# A helical minibinder against an FAD-binding monooxygenase

The target was an FAD-binding monooxygenase from Pseudomonadota, possibly just one domain of it. Its site was almost entirely helical, with leucine, isoleucine and methionine side chains set among glutamines and other polar residues.

Target sequence: MSDSLPSDVIQAIAISNAKSIGEQPAILANLALAQQIFNQNMQQQIALSQQQAMNQVQMAATAKSIAMIDNCKNQDTIDQLTRDIEKLIRDMDMMQNRRGTAG

Starting binder: SKLKLVKLFKEYLKLMKEEAEESFEDMKKMFKGSPLEDKVEEIGGKQLEELDEALEEVDELIEEAEAEEAAENN

Modelled complex:
Amino acid sequence: MSDSLPSDVIQAIAISNAKSIGEQPAILANLALAQQIFNQNMQQQIALSQQQAMNQVQMAATAKSIAMIDNCKNQDTIDQLTRDIEKLIRDMDMMQNRRGTAG
Amino acid sequence: SKLKLVKLFKEYLKLMKEEAEESFEDMKKMFKGSPLEDKVEEIGGKQLEELDEALEEVDELIEEAEAEEAAENN
Repeated sequence: MSDSLPSDVIQAIAISNAKSIGEQPAILANLALAQQIFNQNMQQQIALSQQQAMNQVQMAATAKSIAMIDNCKNQDTIDQLTRDIEKLIRDMDMMQNRRGTAG
Repeated sequence: SKLKLVKLFKEYLKLMKEEAEESFEDMKKMFKGSPLEDKVEEIGGKQLEELDEALEEVDELIEEAEAEEAAENN
């Protein structure tokens, strides 16, 4: 699963540069850059996988909430859910009003 | 009342969709130029589609709750 092209190709490029010029600072900089690019790509894949998992949990919780609300007949439970949702709405409004500042 | 609860839950889902839209735009900026750009579009698009489906389900619950109140008030 780690047969990604860049690792072997990057190493071959670094070796070729070393043969051409000897031990050059540029070769070391190229190797460090390649390792940094690989680490950033891994971090991006992890972040995306986490976002996808969070989206799936969110939708499962939403579906369960719909089912609970559909089956809810007890007035005390209805009142409790109403207060909980009012709080969630206030919390989300506070986050949305915290500035629409583009980061 | 159950009608109030379901309408409030719809408002919550609308806010959640707005947050998902903002998150989707942030993710597109984060992954711009990445080989994962297409995956970002797929994940964000699917989340928004699922939220739209949830909103449709809640609209059905609102109709049911309205019918229940009408039956109780006859």

The 74-residue binder met this surface with two helices. The first ran from target I69 and I85, past I89 and M92, toward Q44, and the second returned along target L48, M59 and I66. All structures and binding changes described here came from computation, with no laboratory measurement. In each round, a script made replacements in the current lead, meaning the best design so far.

## Round 1: L8A and S34N

L8A with S34N was expected to make little difference, and the starting design remained the current lead. Binder L8 had rested against target E86, whereas the smaller alanine touched I85. In the binder's loop, asparagine preserved serine's hydrogen bond to target Q44, consistent with either small polar side chain serving there.

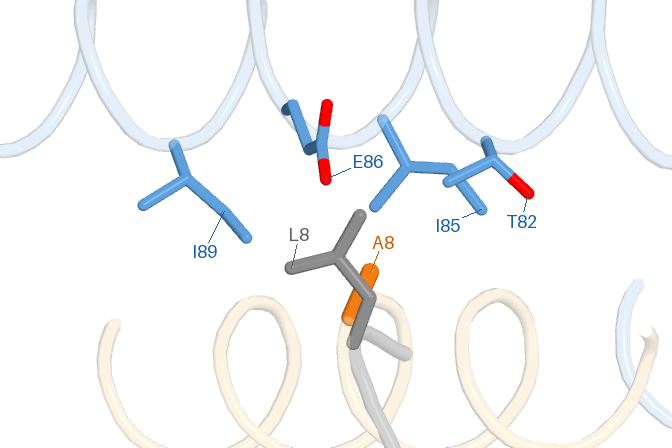
Binder L8A near target T82, I85, E86 and I89, with the old side chain gray, the new one orange and target residues blue. Throughout, dashed lines are the polar contacts of just the one model drawn; some don't hold up in repeat predictions, and the text doesn't count them.

## Round 2: E18K, S23D, Q47Y and E60G

Together, E18K, S23D, Q47Y and E60G were expected to help, and this design became the current lead. Binder S23 had only grazed target Q51, but aspartate formed a salt bridge with R99. Binder Y47 kept glutamine's contact with target N55 and hydrogen bond to Q58 while also reaching M59. Position 18 still brushed target Q96, and position 60 had no steady partner. The charge pair and broader aromatic surface were plausible sources of the gain, though neither was tested alone.

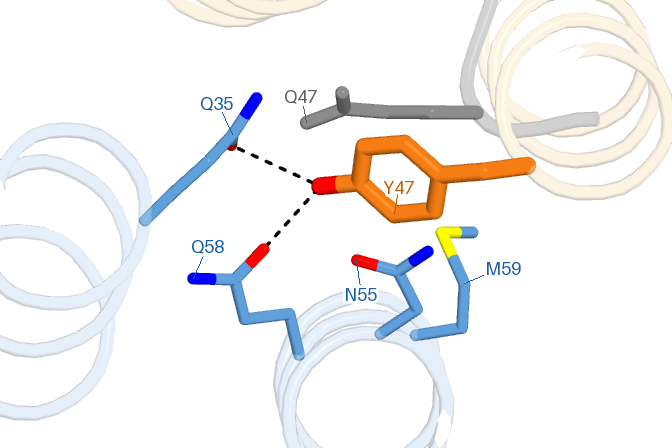
Binder Q47Y beside target N55, Q58 and M59.

## Round 3: L15P and E64D

The pair L15P and E64D was expected to hurt and was dropped. Binder L15 had covered target I89 and M92, while proline retained only M92, and binder M27 lost target Q51. Proline lacks the backbone hydrogen needed for helical bonding, so it may have distorted the first helix. Shortening E64 took a negative charge away from target D70, but any benefit was outweighed.

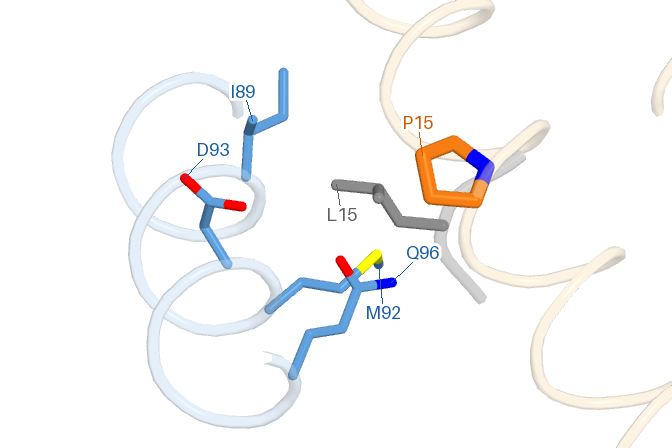
Binder L15P with target I89, M92, D93 and Q96.

## Round 4: S1Y and L51F

S1Y and L51F were expected to hurt badly, leaving the current lead in place. Binder S1 had skimmed target Q75, I78, D79 and T82, and tyrosine settled against Q75. Binder F51 contacted target M59 as leucine had, and binder L13 gained target T62. These contacts did not explain the large setback.

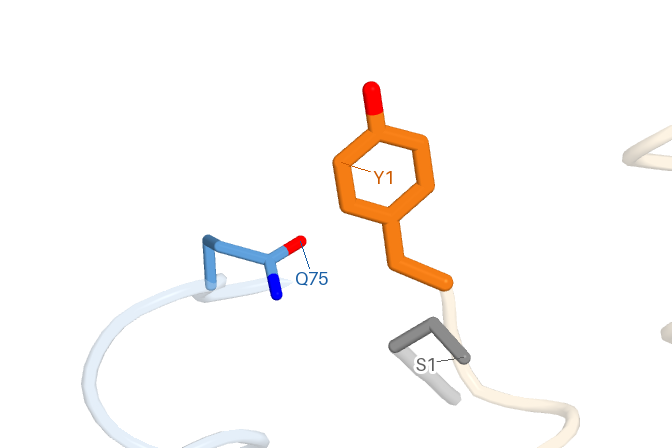
Binder S1Y beside target Q75, with the old binder overlaid on the new pose.

## Round 5: M16V and E22M

Combining M16V with E22M was expected to help, and both were carried into the current lead. Binder M16 had made only glancing contact with target T62 and M92, whereas valine sat against Q58 and M92. Binder E22 had lacked a steady partner, but methionine lay along target R99, whose long side chain offers nonpolar surface as well as charge. Elsewhere, binder L13 gained target T62, binder M27 gained L48, and binder M30 made a backbone hydrogen bond to Q44. The pair may have seated the whole first helix more closely.

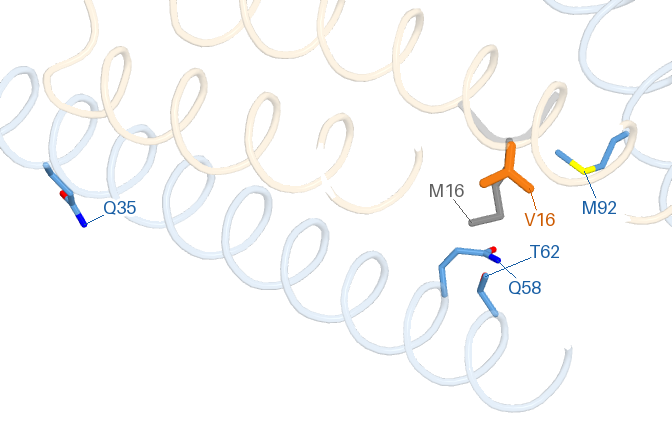
Binder M16V among target Q35, Q58, T62 and M92.

## Round 6: Y12F, F31H, I43L and L61K

The set Y12F, F31H, I43L and L61K was expected to hurt severely and was discarded. Without its hydroxyl, binder position 12 lost the hydrogen bond to target Q58, although the ring gained other nonpolar contacts. Binder H31 barely reached target L48, where phenylalanine had covered Q44 and L48. Binder L43 traded target L48 for Q51, and binder K61 added a salt bridge to D70. The missing hydrogen bond may have mattered, but no single replacement could be blamed.

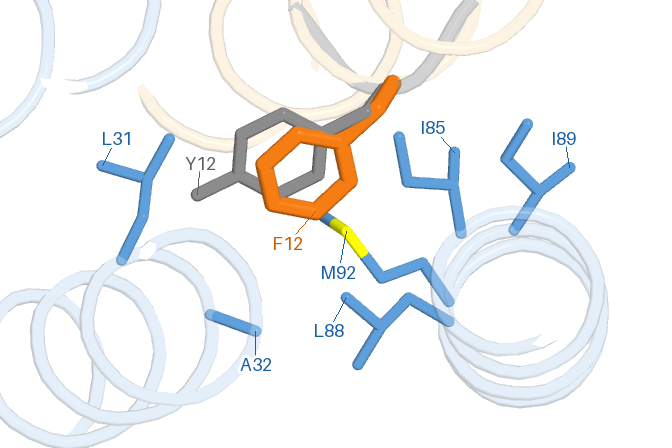
Binder Y12F near target L31, A32, L88, I89 and M92, with the old binder overlaid on the new pose.

## Round 7: F9T, M22L, D26E and E50F

F9T, M22L, D26E and E50F were jointly expected to hurt, so none was kept. Binder F9 had spanned target S65, I66, I69 and I85, but threonine reached only I69. At target R99, binder L22 made lighter contact than methionine, while E26 preserved the salt bridge. Binder F50 kept target M59 and added T62, but binder Y12 and V16 lost their respective hydrogen bond and packing with Q58. Removing the ring from an isoleucine-rich patch was a likely cost.

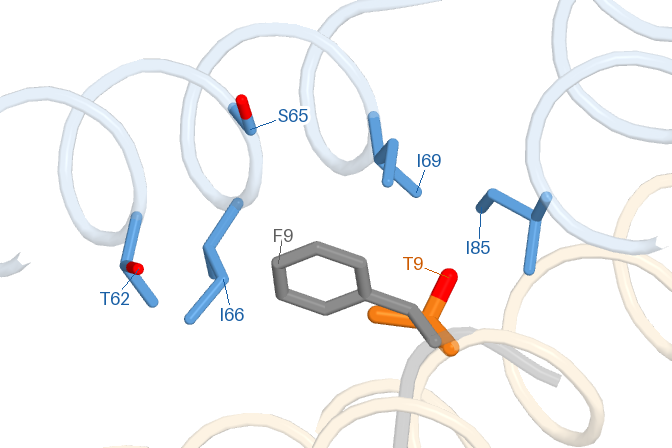
Binder F9T facing target S65, I66, I69 and I85.

## Round 8: L5H, F9W, E50P and L51Q

Making L5H, F9W, E50P and L51Q at once was expected to hurt greatly, and the current lead stood. The variant could not be placed reliably on the target, so its contacts were unknown. Previously, binder L5 and F9 had covered the patch around target I69, L81 and I85, while binder E50 and L51 met M59. Polar replacements for leucines, a bulkier ring and a proline within a helix were all possible liabilities.

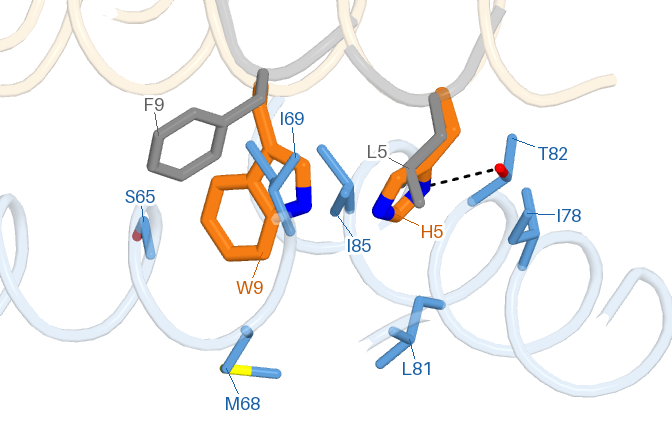
Binder F9W and L5H with target S65, I69, I78, L81 and I85.

## Round 9: S1L, V16G, E19Y and F31Y

S1L, V16G, E19Y and F31Y were expected to hurt substantially and were not retained. Binder E19 had formed a hydrogen bond to target Q96 and a salt bridge with R99, and tyrosine merely brushed both. Binder G16 gave up valine's packing against target Q58 and M92, and glycine also tends to destabilize helices. Position 1 remained marginal, while Y31 added a hydrogen bond to the target Q44 backbone. The losses at 16 and 19 offered the readiest explanation.

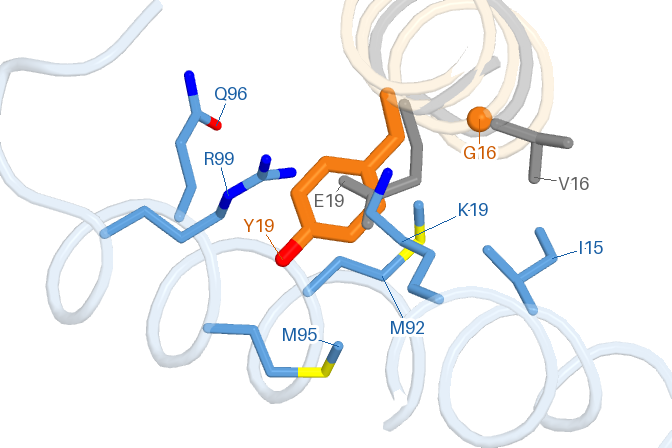
Binder E19Y and V16G near target M92, Q96 and R99, with the old binder overlaid on the new pose.

## Round 10: F31L and L36H

With F31L and L36H, binding was expected to stay about the same, and the current lead was unchanged. Binder L31 kept phenylalanine's contacts with target Q44 and L48. Binder H36 retained target Q44 and Q45 and added L48. This end of the interface apparently did not require a ring at position 31.

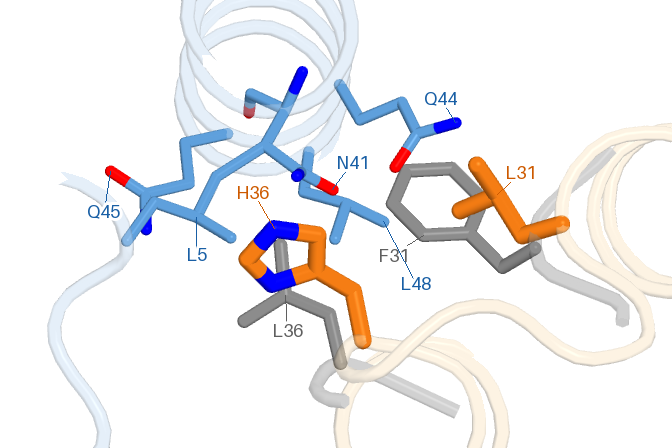
Binder L36H and F31L beside target Q44, Q45 and L48.

## Round 11: F9L and E50K

F9L plus E50K was expected to hurt and was set aside. Binder L9 held target I69 and I85 but lost S65 and I66, suggesting that a smaller hydrophobic group could not span the patch. Binder position 50 still met target M59 despite the charge reversal. Binder E57 also lost target I66, and binder K2 lost its hydrogen bond to the target C72 backbone.

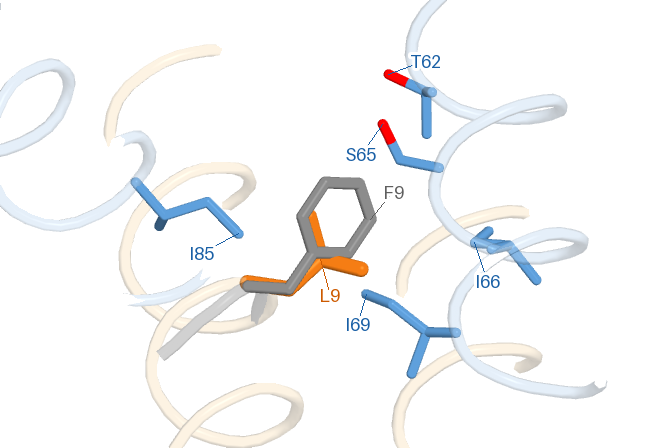
Binder F9L with target S65, I66, I69 and I85.

## Round 12: F9K and E50K

Pairing F9K with E50K was expected to hurt severely, so the current lead stayed. No dependable bound arrangement emerged from which to read contacts. This variant differed from the previous one only at binder position 9, which isolated lysine as worse than leucine in that background. The probable reason was the cost of burying a charge among target I66, I69 and I85.

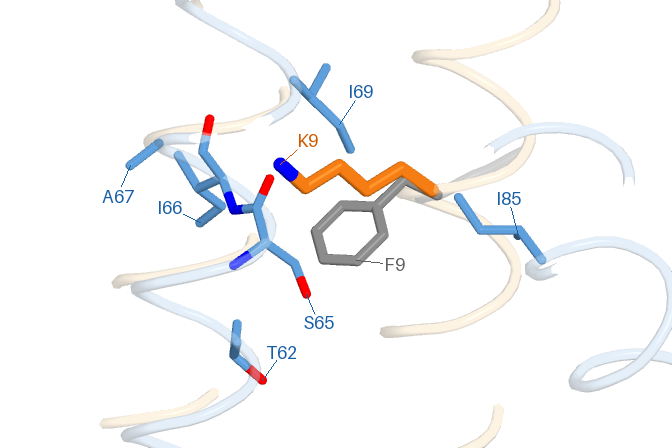
Binder F9K near target I66, I69 and I85, with the variant overlaid on the earlier design's pose.

## Round 13: K18D and A54L

K18D and A54L were expected to hurt considerably, and neither was adopted. Binder position 18 still only grazed target Q96. Binder L54 pressed against target M59, T62 and I66, which alanine had scarcely touched. However, the hydrogen bonds from binder Y12 to target Q58 and binder E19 to target Q96 disappeared, as did binder V16's contact with Q58. Extra bulk on the second helix may have shifted the first.

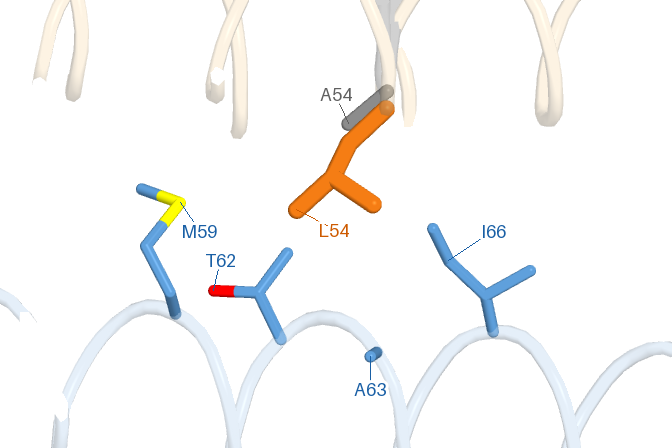
Binder A54L facing target M59, T62, A63 and I66.

## Round 14: K4N and F9L

The combination of K4N and F9L was expected to hurt and went no further. Binder K4 had rested on target T82 and formed a salt bridge with E86, whereas asparagine only skimmed T82. Binder L9 again lost target S65 and I66. A second setback with F9L strengthened the case for phenylalanine, although the lost charge pair could also have contributed.

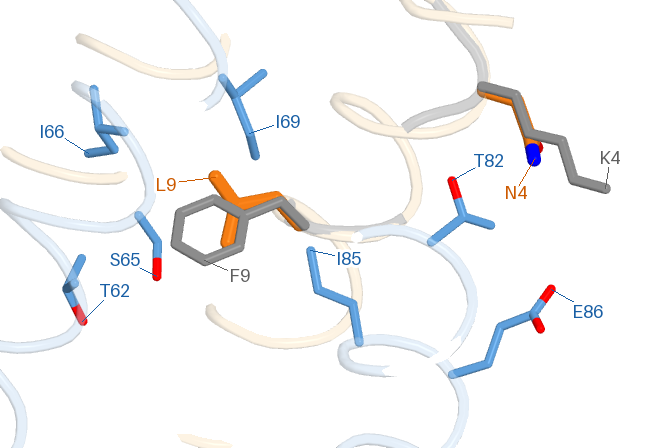
Binder F9L and K4N with target S65, I66, I69, T82, I85 and E86.

## Round 15: L5S, D23E, A54M and E57Q

As a group, L5S, D23E, A54M and E57Q were expected to hurt badly and were rejected. Binder L5 had nestled among target I69, I78, L81 and T82, which serine hardly reached. Binder E23 kept the salt bridge to target R99, while binder Q57 loosened its contact with I66. Binder M54 gained packing around target T62 and, as in round 13, binder Y12 lost its hydrogen bond to Q58. Both an uncovered hydrophobic patch and crowding at 54 were plausible causes.

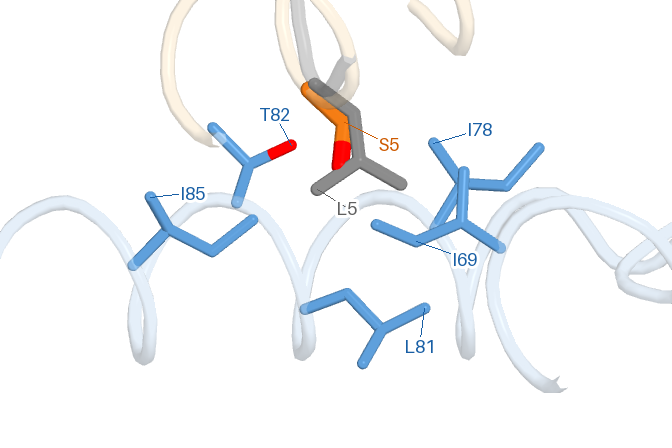
Binder L5S among target I69, I78, L81, T82 and I85.

## Round 16: K4R, F31N, E37S and I43H

K4R, F31N, E37S and I43H were expected neither to help nor to hurt appreciably, and the current lead was retained. Binder R4 preserved the salt bridge to target E86, and position 37 still had no steady contact. Binder N31 and H43 both let go of target L48, but N31 kept Q44 and H43 added a hydrogen bond to Q52. The glutamine-rich end of the site seemed able to accept polar partners.

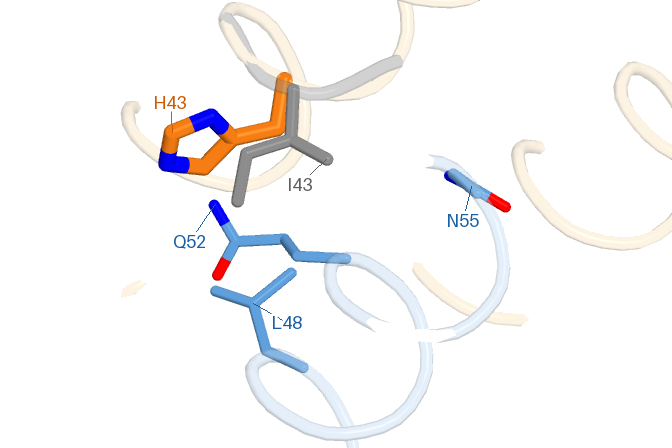
Binder I43H beside target L48, Q52 and N55.

## Round 17: L8F, F31W, K39L and V58F

L8F, F31W, K39L and V58F were expected to hurt greatly and were not carried forward. In the current lead, binder L8 met target E86 and I89, binder F31 and K39 shared L48, and binder V58 met I66. The variant's placement was too uncertain to assign new contacts. Several larger aromatic groups might have obstructed the fit, but that remained conjecture.

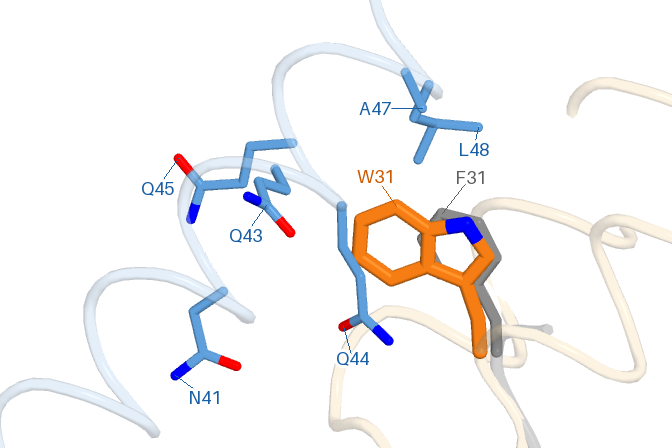
Binder F31W near target Q44, Q45 and L48, with the variant overlaid on the earlier design's pose.

## The final design

The best design came from round 5 and carried M16V, E18K, E22M, S23D, Q47Y and E60G. It was predicted to bind better than the starting design, with a confidently modelled interface.

Final binder: SKLKLVKLFKEYLKLVKKEAEMDFEDMKKMFKGSPLEDKVEEIGGKYLEELDEALEEVDGLIEEAEAEEAAENN

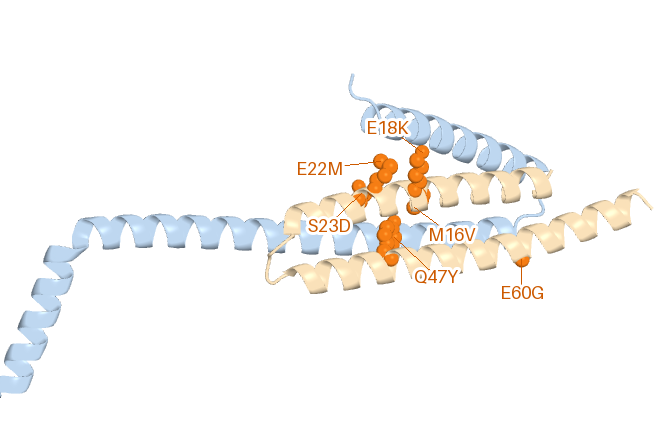
The whole final complex, with the target pale blue, the binder pale orange and side chains that differ from the start shown as orange spheres.

## What this target wants from a binder

The predictions favored a hydrophobic face on the binder's first helix, with L5 and F9 covering the patch around target I69 and I85, and Y12 and L15 covering I89 and M92. The evidence was strongest for phenylalanine at 9, since every variant that replaced it fared worse. Because replacements came in groups, other individual preferences were less certain.

Around target Q58 and M59, the favored binder had tyrosines at 12 and 47, a compact valine at 16, leucine at 51 and a small alanine at 54. Complementary charges flanked this face: acidic binder residues 19, 23 and 26 surrounded target R99, with binder M22 alongside, and a basic residue at binder position 4 paired with target E86. Binder positions 31, 34, 36 and 43 tolerated some polar replacements, without a predicted gain.

The predictions argued against small or polar residues at binder positions 5 and 9, proline or glycine at helical contact positions, and added bulk at 54. New local contacts were generally a poor trade when established ones to target Q58 and Q96 were lost.